Side-chain substitutions in an antibody against Gp172

The target is Gp172: MEENQIKLLLMNQRSEYLIGKVTELDEEPSILIEKCYEVTGEDTMIPFPKYSSQRDVFLTSENILSILDPTPKLLEIYNKL

The starting antibody Fv and first template, numbered sequentially along each chain: VH: QVQLQESGPGLVKPSETLSLTCTVSGFSVSGYFLHWVRQAPGKGLEWLGVIFNSRYTFYNTPFTSRLTISVDTSKNQFSLKLSSVTAADTAVYYCARLPSKRNAHWGQGTLVTVSS VL: EIVLTQSPDFQSVTPKEKVTITCRASQSVGKYLHWYQQKPDQSPKLLIKHATELMSGIPSRFSGSGSGTDFTLTINSLEAEDAATYYCQQSLSLLKTFGQGTKLEIK

Computed backbone of the complex, before any changes:
């Protein structure tokens, strides 16, 4: 798994910070995030979304405020999952 | 010079499986949403389903039990199988990339007739 | 499912007249609404994407407007070659849908 594909999603008008393997697509919904977790602290994360076993999620670009690199600590934790 | 071309039998017997292949050039089947759309004679366009990365499939509700879309990355092709066909499945079948950051691209269409 | 309803279903039109076709979505699709022209025995041809963006090679007499749930395709001065069936299509959802179509004929 290439670690440069693991991104932090800052969501538009939502409180969740999402981490996972992000692929940007040519067609809406234009963001695929795989093995998705919600970041809940500097070194903590929980499966996302709630109430589903699905961890691969397609998001519209309007839902995303920014796509960022996670901190080295978050990336380290993510890669052990 | 993106191109998509449908191929397969033009005649299928009732209760059998309709099978079509879309051959793609000018882009890789990996990394794009790949759609099937059909049009019965004299009728409107009907979206059937989509596949992304050989893995994520989404089918129009009436077809969820009969439709399979798959990808062969080594041949740069994607395929449609529709099981248990009836005369109502007679249509022109299109493979397509639908509107995105760039233009839409449609195959020329292939007529499949379901008849004894 | 996002249902797209076009109006009218059919229209007979004199050349040079202005033609307006509407598409109404059952829920908001933002700007993710597209217009196609289809002539007999041909694949659909994309005219306008994202509600208002005229595609390269499409005559400037075609224009699109609207956002959300209500969209309009306008042909400002109809030419005989514009006789065709027109479809709207939304792409906001993974599950794509088309309007039922509007057939234009020349009087």
């Amino acid at each position: 798994m290439e670690e440069n594909q693991i991104k932090l999603l800052l969501m538009n008008q939502r409180s969740e910070y999402l981490i996972g393997k992000v692929t940007e697509l040519d067609e809406e919904p234009s963001i695929l995030i795989e093995k998705c977790y919600e970041v809940t602290g500097e070194d903590t994360m929980i499966p996302f979304p709630k109430y589903s076993s699905q961890r691969d999620v397609f998001l519209t670009s309007e839902n995303i405020l920014s796509i960022l690199d996670p901190t080295p600590k978050l990336l380290e934790i993510y890669n052990k999952l | 010079q993106v191109q998509l071309q449908e191929s397969g039998p033009g005649l299928v017997k009732p209760s059998e499986t309709l099978s079509l292949t879309c051959t793609v050039s000018g882009f890789s089947v990996s990394g794009y949403f790949l759609h099937w759309v059909r049009q019965a004679p004299g009728k409107g366009l009907e979206w059937l389903g989509v596949i992304f990365n050989s893995r994520y499939t989404f089918y129009n509700t009436p077809f969820t039990s009969r439709l399979t879309i798959s990808v062969d990355t080594s041949k740069n092709q994607f395929s449609l199988k529709l099981s248990s066909v009836t005369a109502a499945d007679t249509a022109v079948y299109y493979c397509a990339r639908l509107p995105s950051k760039r233009n839409a691209h449609w195959g020329q269409g292939t007529l499949v007739t379901v008849s004894s | 499912e996002i249902v797209l309803t076009q109006s009218p279903d059919f229209q007979s039109v004199t050349p040079k007249e202005k033609v307006t076709i509407t598409c109404r979505a059952s829920q908001s699709v933002g700007k993710y609404l597209h217009w196609y022209q289809q002539k007999p025995d041909q694949s659909p041809k994309l005219l306008i994407k994202h509600a208002t963006e005229l595609m390269s090679g499409i005559p400037s007499r075609f224009s699109g407007s609207g956002s959300g749930t209500d969209f309009t395709l306008t042909i400002n001065s109809l030419e005989a070659e514009d006789a065709a069936t027109y479809y709207c299509q939304q792409s906001l959802s993974l599950l794509k849908t088309f309007g039922q179509g509007t057939k234009l004929e020349i009087k």

Every effect reported here rests on a computed assessment of a predicted structure, so neither structures nor outcomes are measured.

Problem: What does heavy Lys101→Tyr do in CDR-H3?

Solution: Predicted binding is essentially unchanged, and the template keeps lysine. Both residues rest against target Asp26 and form a backbone-to-backbone hydrogen bond with it, which probably explains why the side chain matters little.

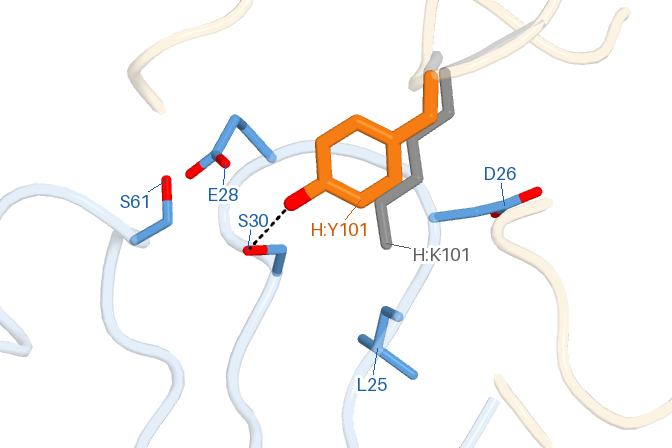
Heavy Lys101→Tyr near target Asp26 and Glu28, with the old side chain gray, the new one orange and target residues blue. Only one of the repeated predictions is pictured each time, with dashes for its possible hydrogen bonds; the description keeps to bonds found in a majority of the models.

Problem: How does heavy Tyr32→Arg fare in CDR-H1?

Solution: The modelled interface is about as good as before, so tyrosine stays. Either side chain only grazes target Asp26, and the added positive charge forms no salt bridge. Heavy Ser100 loses its hydrogen bond to that aspartate at no evident cost.

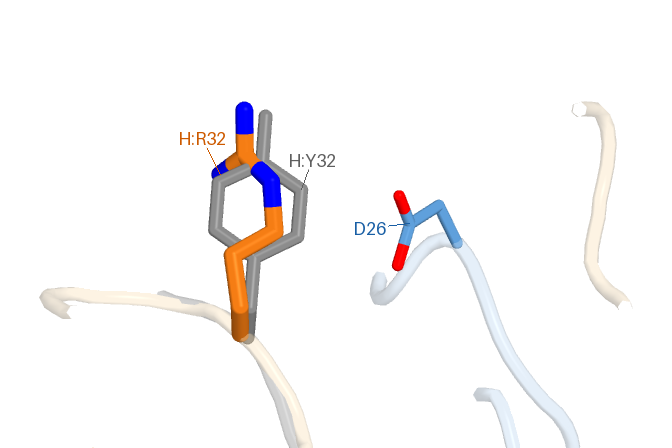
Heavy Tyr32→Arg beside target Asp26.

Problem: What follows from combining heavy His35→Tyr in CDR-H1 with heavy Tyr56→Ile in CDR-H2?

Solution: There is a large predicted loss, and neither substitution is kept. In the template, heavy His35 hydrogen-bonds to target Glu27, while heavy Tyr56 lies against target Leu32, Asp56 and Phe58 and hydrogen-bonds to target Glu34 and Asp56. The variant cannot be placed reliably on the target, so its contacts are unknown, and neither substitution can be blamed alone.

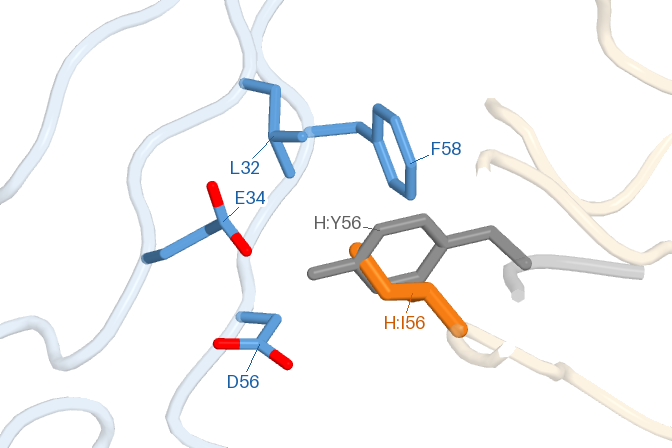
Heavy Tyr56→Ile with target Leu32, Glu34, Asp56 and Phe58.

Problem: What about heavy Tyr56→Phe alone?

Solution: Predicted binding holds steady, and the template stands. Removing the hydroxyl removes the hydrogen bonds to target Glu34 and Asp56, but the ring still covers target Leu32, Asp56 and Phe58. Packing against these strand residues appears to matter more than the hydrogen bonds.

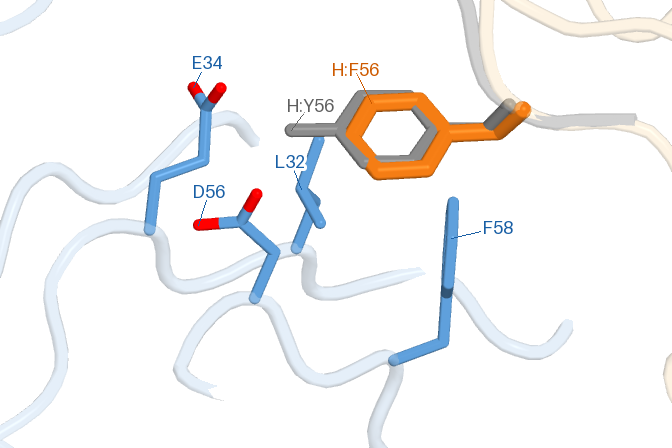
Heavy Tyr56→Phe with target Leu32, Glu34, Asp56 and Phe58.

Problem: What is the effect of light Lys96→Arg in CDR-L3?

Solution: There is no clear predicted gain or loss, and lysine remains. Arginine reproduces the salt bridge to target Glu27 and the hydrogen bond to the backbone of target Glu28, so either long, positive side chain seems to serve.

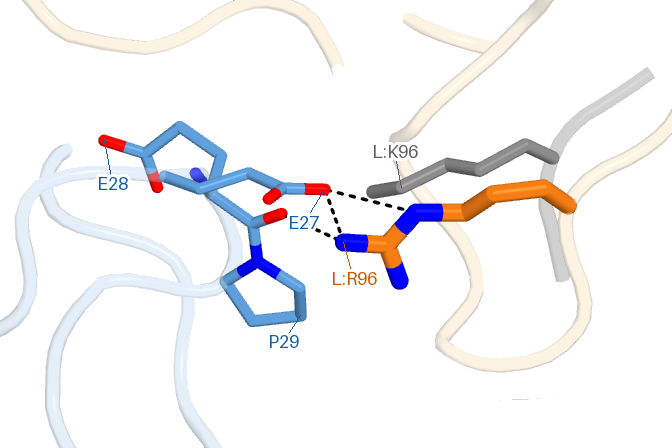
Light Lys96→Arg near target Glu27, Glu28 and Pro29.

Problem: How does heavy Ser100→Gly fare in CDR-H3?

Solution: It is predicted to improve binding, and this variant becomes the template. Serine touches target Asp26 and Glu27 and hydrogen-bonds to the former, whereas glycine hardly meets either. However, the backbones of heavy Lys101 and Arg102 gain hydrogen bonds to target Asp26, and heavy Arg102 settles against it.

Small, flexible glycine may let the loop fit its backbone around the aspartate. The gain comes despite lost salt bridges from heavy Arg97 to target Asp26 and from light Lys96 to target Glu27.

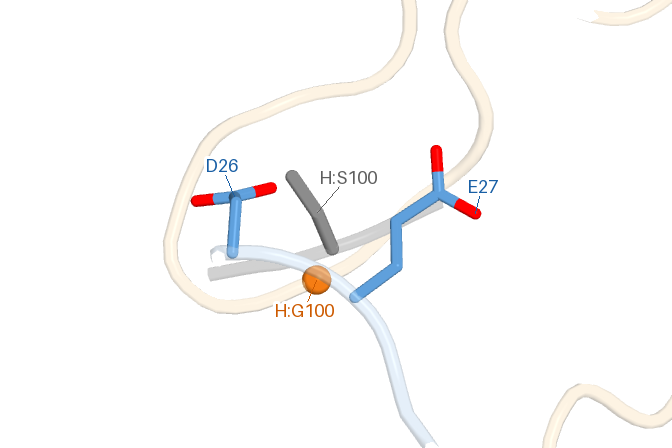
Heavy Ser100→Gly beside target Asp26 and Glu27.

Problem: What happens with heavy Arg97→Ile in CDR-H3 plus light Ser93→Lys in CDR-L3?

Solution: The modelled interface deteriorates, and the pair is dropped. Isoleucine loses arginine's faint contact with target Glu27, while light residue 93 only skims target Glu28 and Pro29 either way. Heavy Tyr32 and His35 lose packing against target Asp26 and Glu27, respectively. That may outweigh a new hydrogen bond from light Tyr32 to target Glu28 and the restored salt bridge of light Lys96.

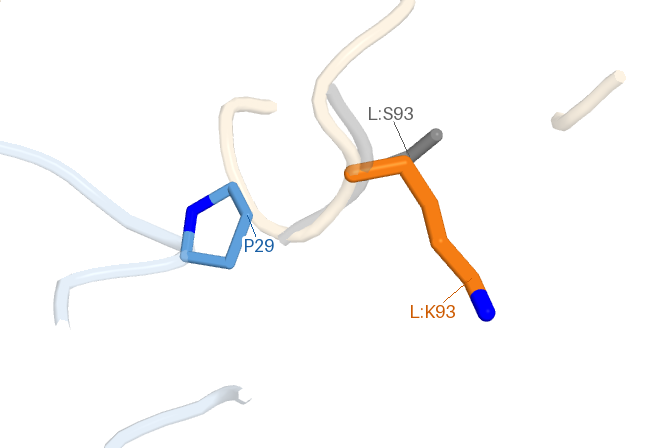
Light Ser93→Lys beside target Pro29.

Problem: What does heavy Tyr56→Arg do?

Solution: Predicted binding is reduced, so tyrosine stays. Arginine forms salt bridges with target Glu34 and Asp56 and still touches target Phe58, but no longer packs against target Leu32. Neighbouring heavy Arg55 also loses its bridge to target Asp56. The new charge probably competes with an existing one while giving up useful ring packing.

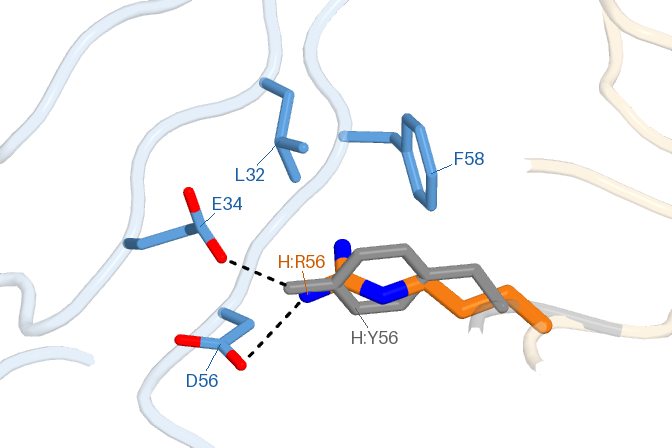
Heavy Tyr56→Arg with target Leu32, Glu34, Asp56 and Phe58.

Problem: What comes of pairing heavy Gly100→Arg with light Leu92→Met in CDR-L3?

Solution: The modelled interface deteriorates sharply, and both are discarded. Unlike glycine, arginine presses against the target's acidic loop, forming a salt bridge with target Glu28 and a hydrogen bond with target Ser30. Yet heavy Lys101 and Arg102 each lose a backbone hydrogen bond to target Asp26. Methionine, meanwhile, only brushes target Thr60, where leucine packs. Either substitution could contribute.

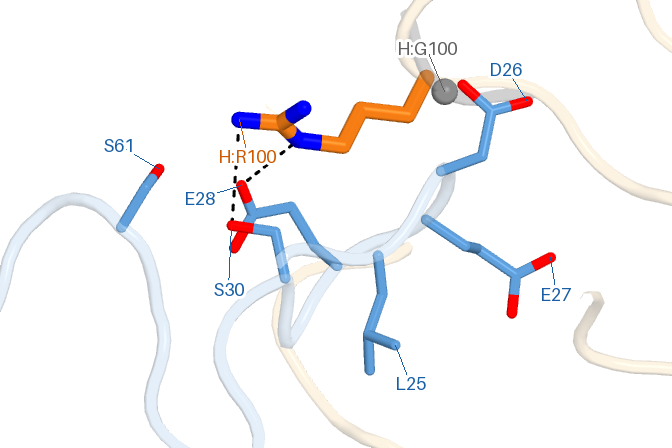
Heavy Gly100→Arg near target Asp26, Glu27, Glu28 and Ser30.

Problem: How do heavy Tyr56→Lys and heavy Gly100→Lys fare together?

Solution: They are predicted to impair binding severely, and the template is retained. No dependable arrangement of the complex emerges, so new contacts cannot explain the result. The variant lacks both the ring that covers target Leu32 and Phe58 and the glycine beside target Asp26.

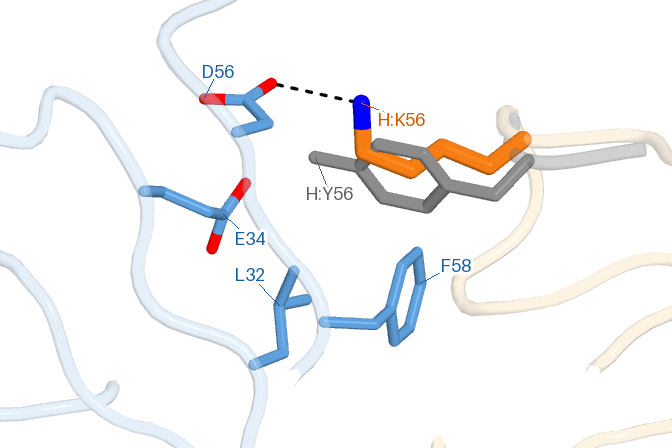
Heavy Tyr56→Lys with target Leu32, Glu34, Asp56 and Phe58.

Problem: What do heavy Leu98→Tyr and heavy Pro99→His do in CDR-H3?

Solution: Predicted binding is greatly reduced, and neither is adopted. Leucine's backbone hydrogen bond to target Glu27 disappears, and histidine, like proline, makes only faint contact. Heavy Lys101 and Arg102 again lose backbone hydrogen bonds to target Asp26, although light Lys96 regains its salt bridge. Together the substitutions may reshape the loop.

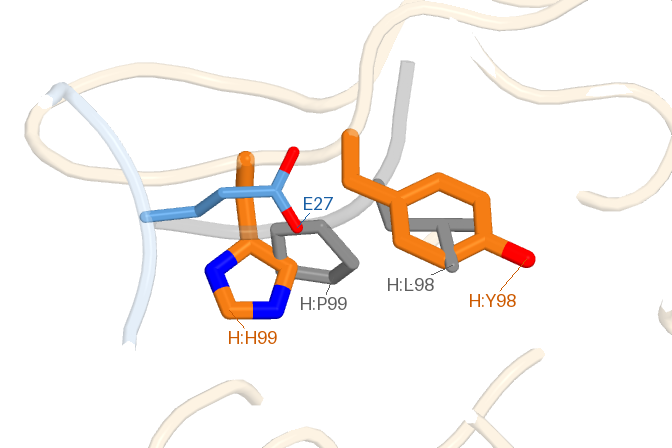
Heavy Leu98→Tyr and Pro99→His beside target Glu27.

Problem: What happens with heavy Phe52→Tyr in CDR-H2 plus light Gly30→Ser in CDR-L1?

Solution: The modelled interface improves, and both enter the template. Tyrosine preserves phenylalanine's packing against target Leu25, Leu32 and Phe58. Serine hydrogen-bonds to target Glu62, a helix residue that glycine scarcely reaches. That bond is a plausible source of the gain, but neither substitution is tested alone.

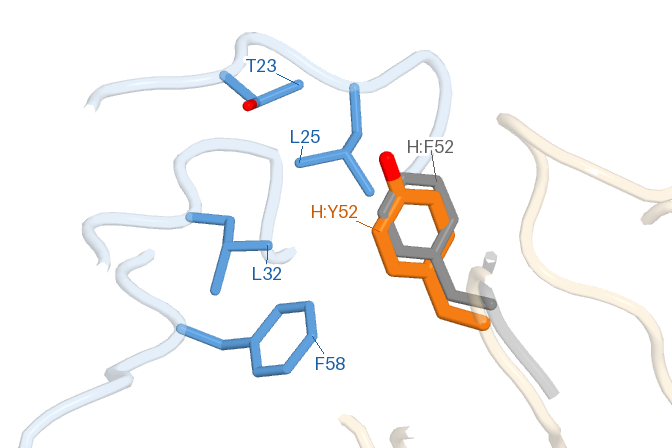
Heavy Phe52→Tyr with target Thr23, Leu25, Leu32 and Phe58.

Problem: What follows from heavy Tyr52→Arg with heavy Arg97→Phe?

Solution: The result is a predicted loss, so the template stands. At heavy position 52, arginine keeps contact with target Leu25 but gives up Leu32 and Phe58. Phenylalanine finds no lasting partner, and heavy Leu98 loses its backbone hydrogen bond to target Glu27 as light Lys96 regains its bridge. Poorer coverage of the hydrophobic patch may be responsible, though the two effects cannot be separated.

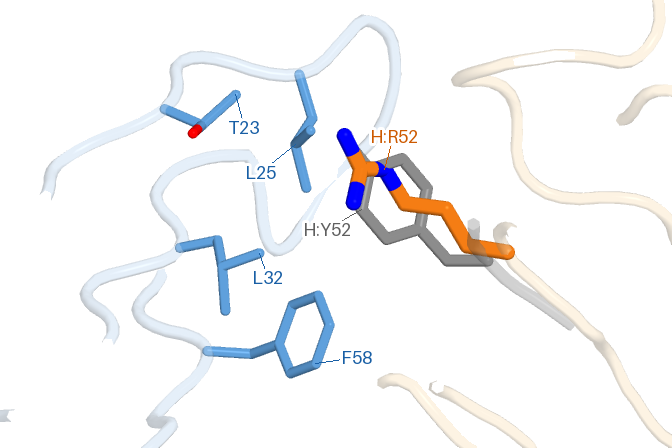
Heavy Tyr52→Arg with target Thr23, Leu25, Leu32 and Phe58.

Problem: What is the effect of light Ser91→Gly in CDR-L3?

Solution: Predicted binding is improved, and glycine joins the template. Serine lightly touches target Glu28 and Pro29, and glycine only the former. Light Lys96 recovers its salt bridge to target Glu27, while heavy Leu98 loses its backbone bond there. Removing the side chain may give the lysine room, although the same bridge also returns in poorer variants and cannot guarantee a gain.

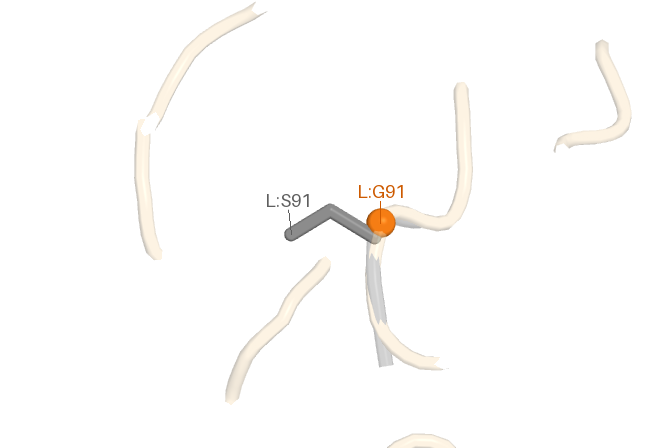
Light Ser91→Gly, with no target residue near enough to be drawn.

Problem: What does heavy Gly100→Lys do alone?

Solution: It brings a large predicted loss, and glycine stays. Like arginine here, lysine adds a salt bridge to target Glu28 and a hydrogen bond to target Ser30, while heavy Lys101 and Arg102 lose their backbone bonds to target Asp26. A long side chain apparently disturbs a backbone fit worth more than the added contacts.

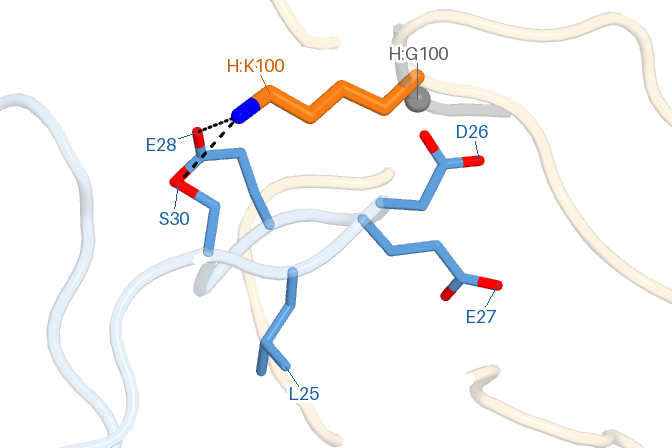
Heavy Gly100→Lys near target Asp26, Glu27, Glu28 and Ser30.

Problem: How does light Gly91→His fare?

Solution: It is predicted to impair binding, and the template keeps glycine. Where glycine makes almost no contact, histidine lies against target Glu27 and hydrogen-bonds to it and to the backbone of target Glu28. Light Lys96 loses its salt bridge, suggesting that histidine displaces a better partner for the glutamate.

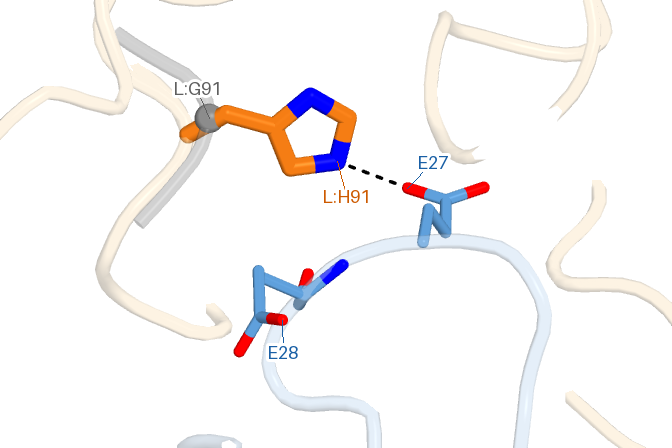
Light Gly91→His beside target Glu27 and Glu28.

The best variant overall carries heavy Phe52→Tyr and Ser100→Gly with light Gly30→Ser and Ser91→Gly. It shows a large predicted gain over the start, and its interface is modelled with confidence.

Its sequence is: VH: QVQLQESGPGLVKPSETLSLTCTVSGFSVSGYFLHWVRQAPGKGLEWLGVIYNSRYTFYNTPFTSRLTISVDTSKNQFSLKLSSVTAADTAVYYCARLPGKRNAHWGQGTLVTVSS VL: EIVLTQSPDFQSVTPKEKVTITCRASQSVSKYLHWYQQKPDQSPKLLIKHATELMSGIPSRFSGSGSGTDFTLTINSLEAEDAATYYCQQGLSLLKTFGQGTKLEIK

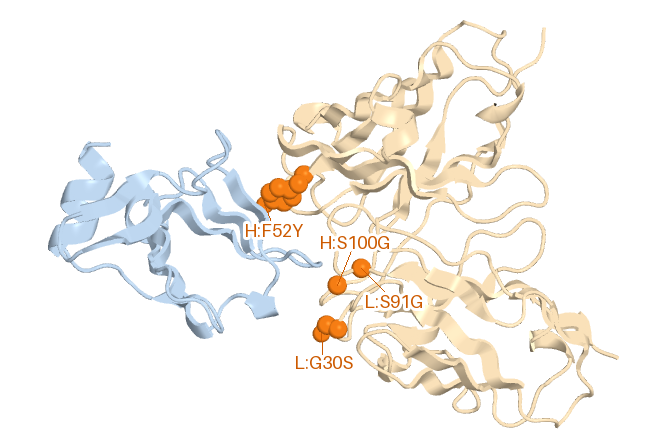
The whole final complex, with the target pale blue, the binder pale orange and side chains that differ from the start as orange spheres.

The predictions favor a binder that fits closely around the target's acidic loop, Asp26 to Glu28. Glycine at heavy 100 appears to let the backbones of heavy 101 and 102 hold target Asp26. Target Glu27 is met by heavy His35 and a lysine or arginine at light 96, with glycine preferred at nearby light 91.

On the hydrophobic patch of target Leu25, Leu32 and Phe58, the predictions favor aromatic rings at heavy 52 and 56, alongside heavy Phe33 and Phe58, while heavy Arg55 pairs with target Glu34 and Asp56. Light Leu92 and Leu94 cover target Thr60 and Pro29, and light Ser30 and Tyr32 offer hydrogen bonds to the target's helix at Ser61 and Glu62.

The modelled outcomes argue against long side chains at heavy 100, bulk at light 91, replacing heavy Leu98 and Pro99 together, and trading the rings at heavy 52 or 56 for positive charges. Acidic as this site is, extra salt bridges bring no predicted benefit when they cost backbone hydrogen bonds or aromatic packing.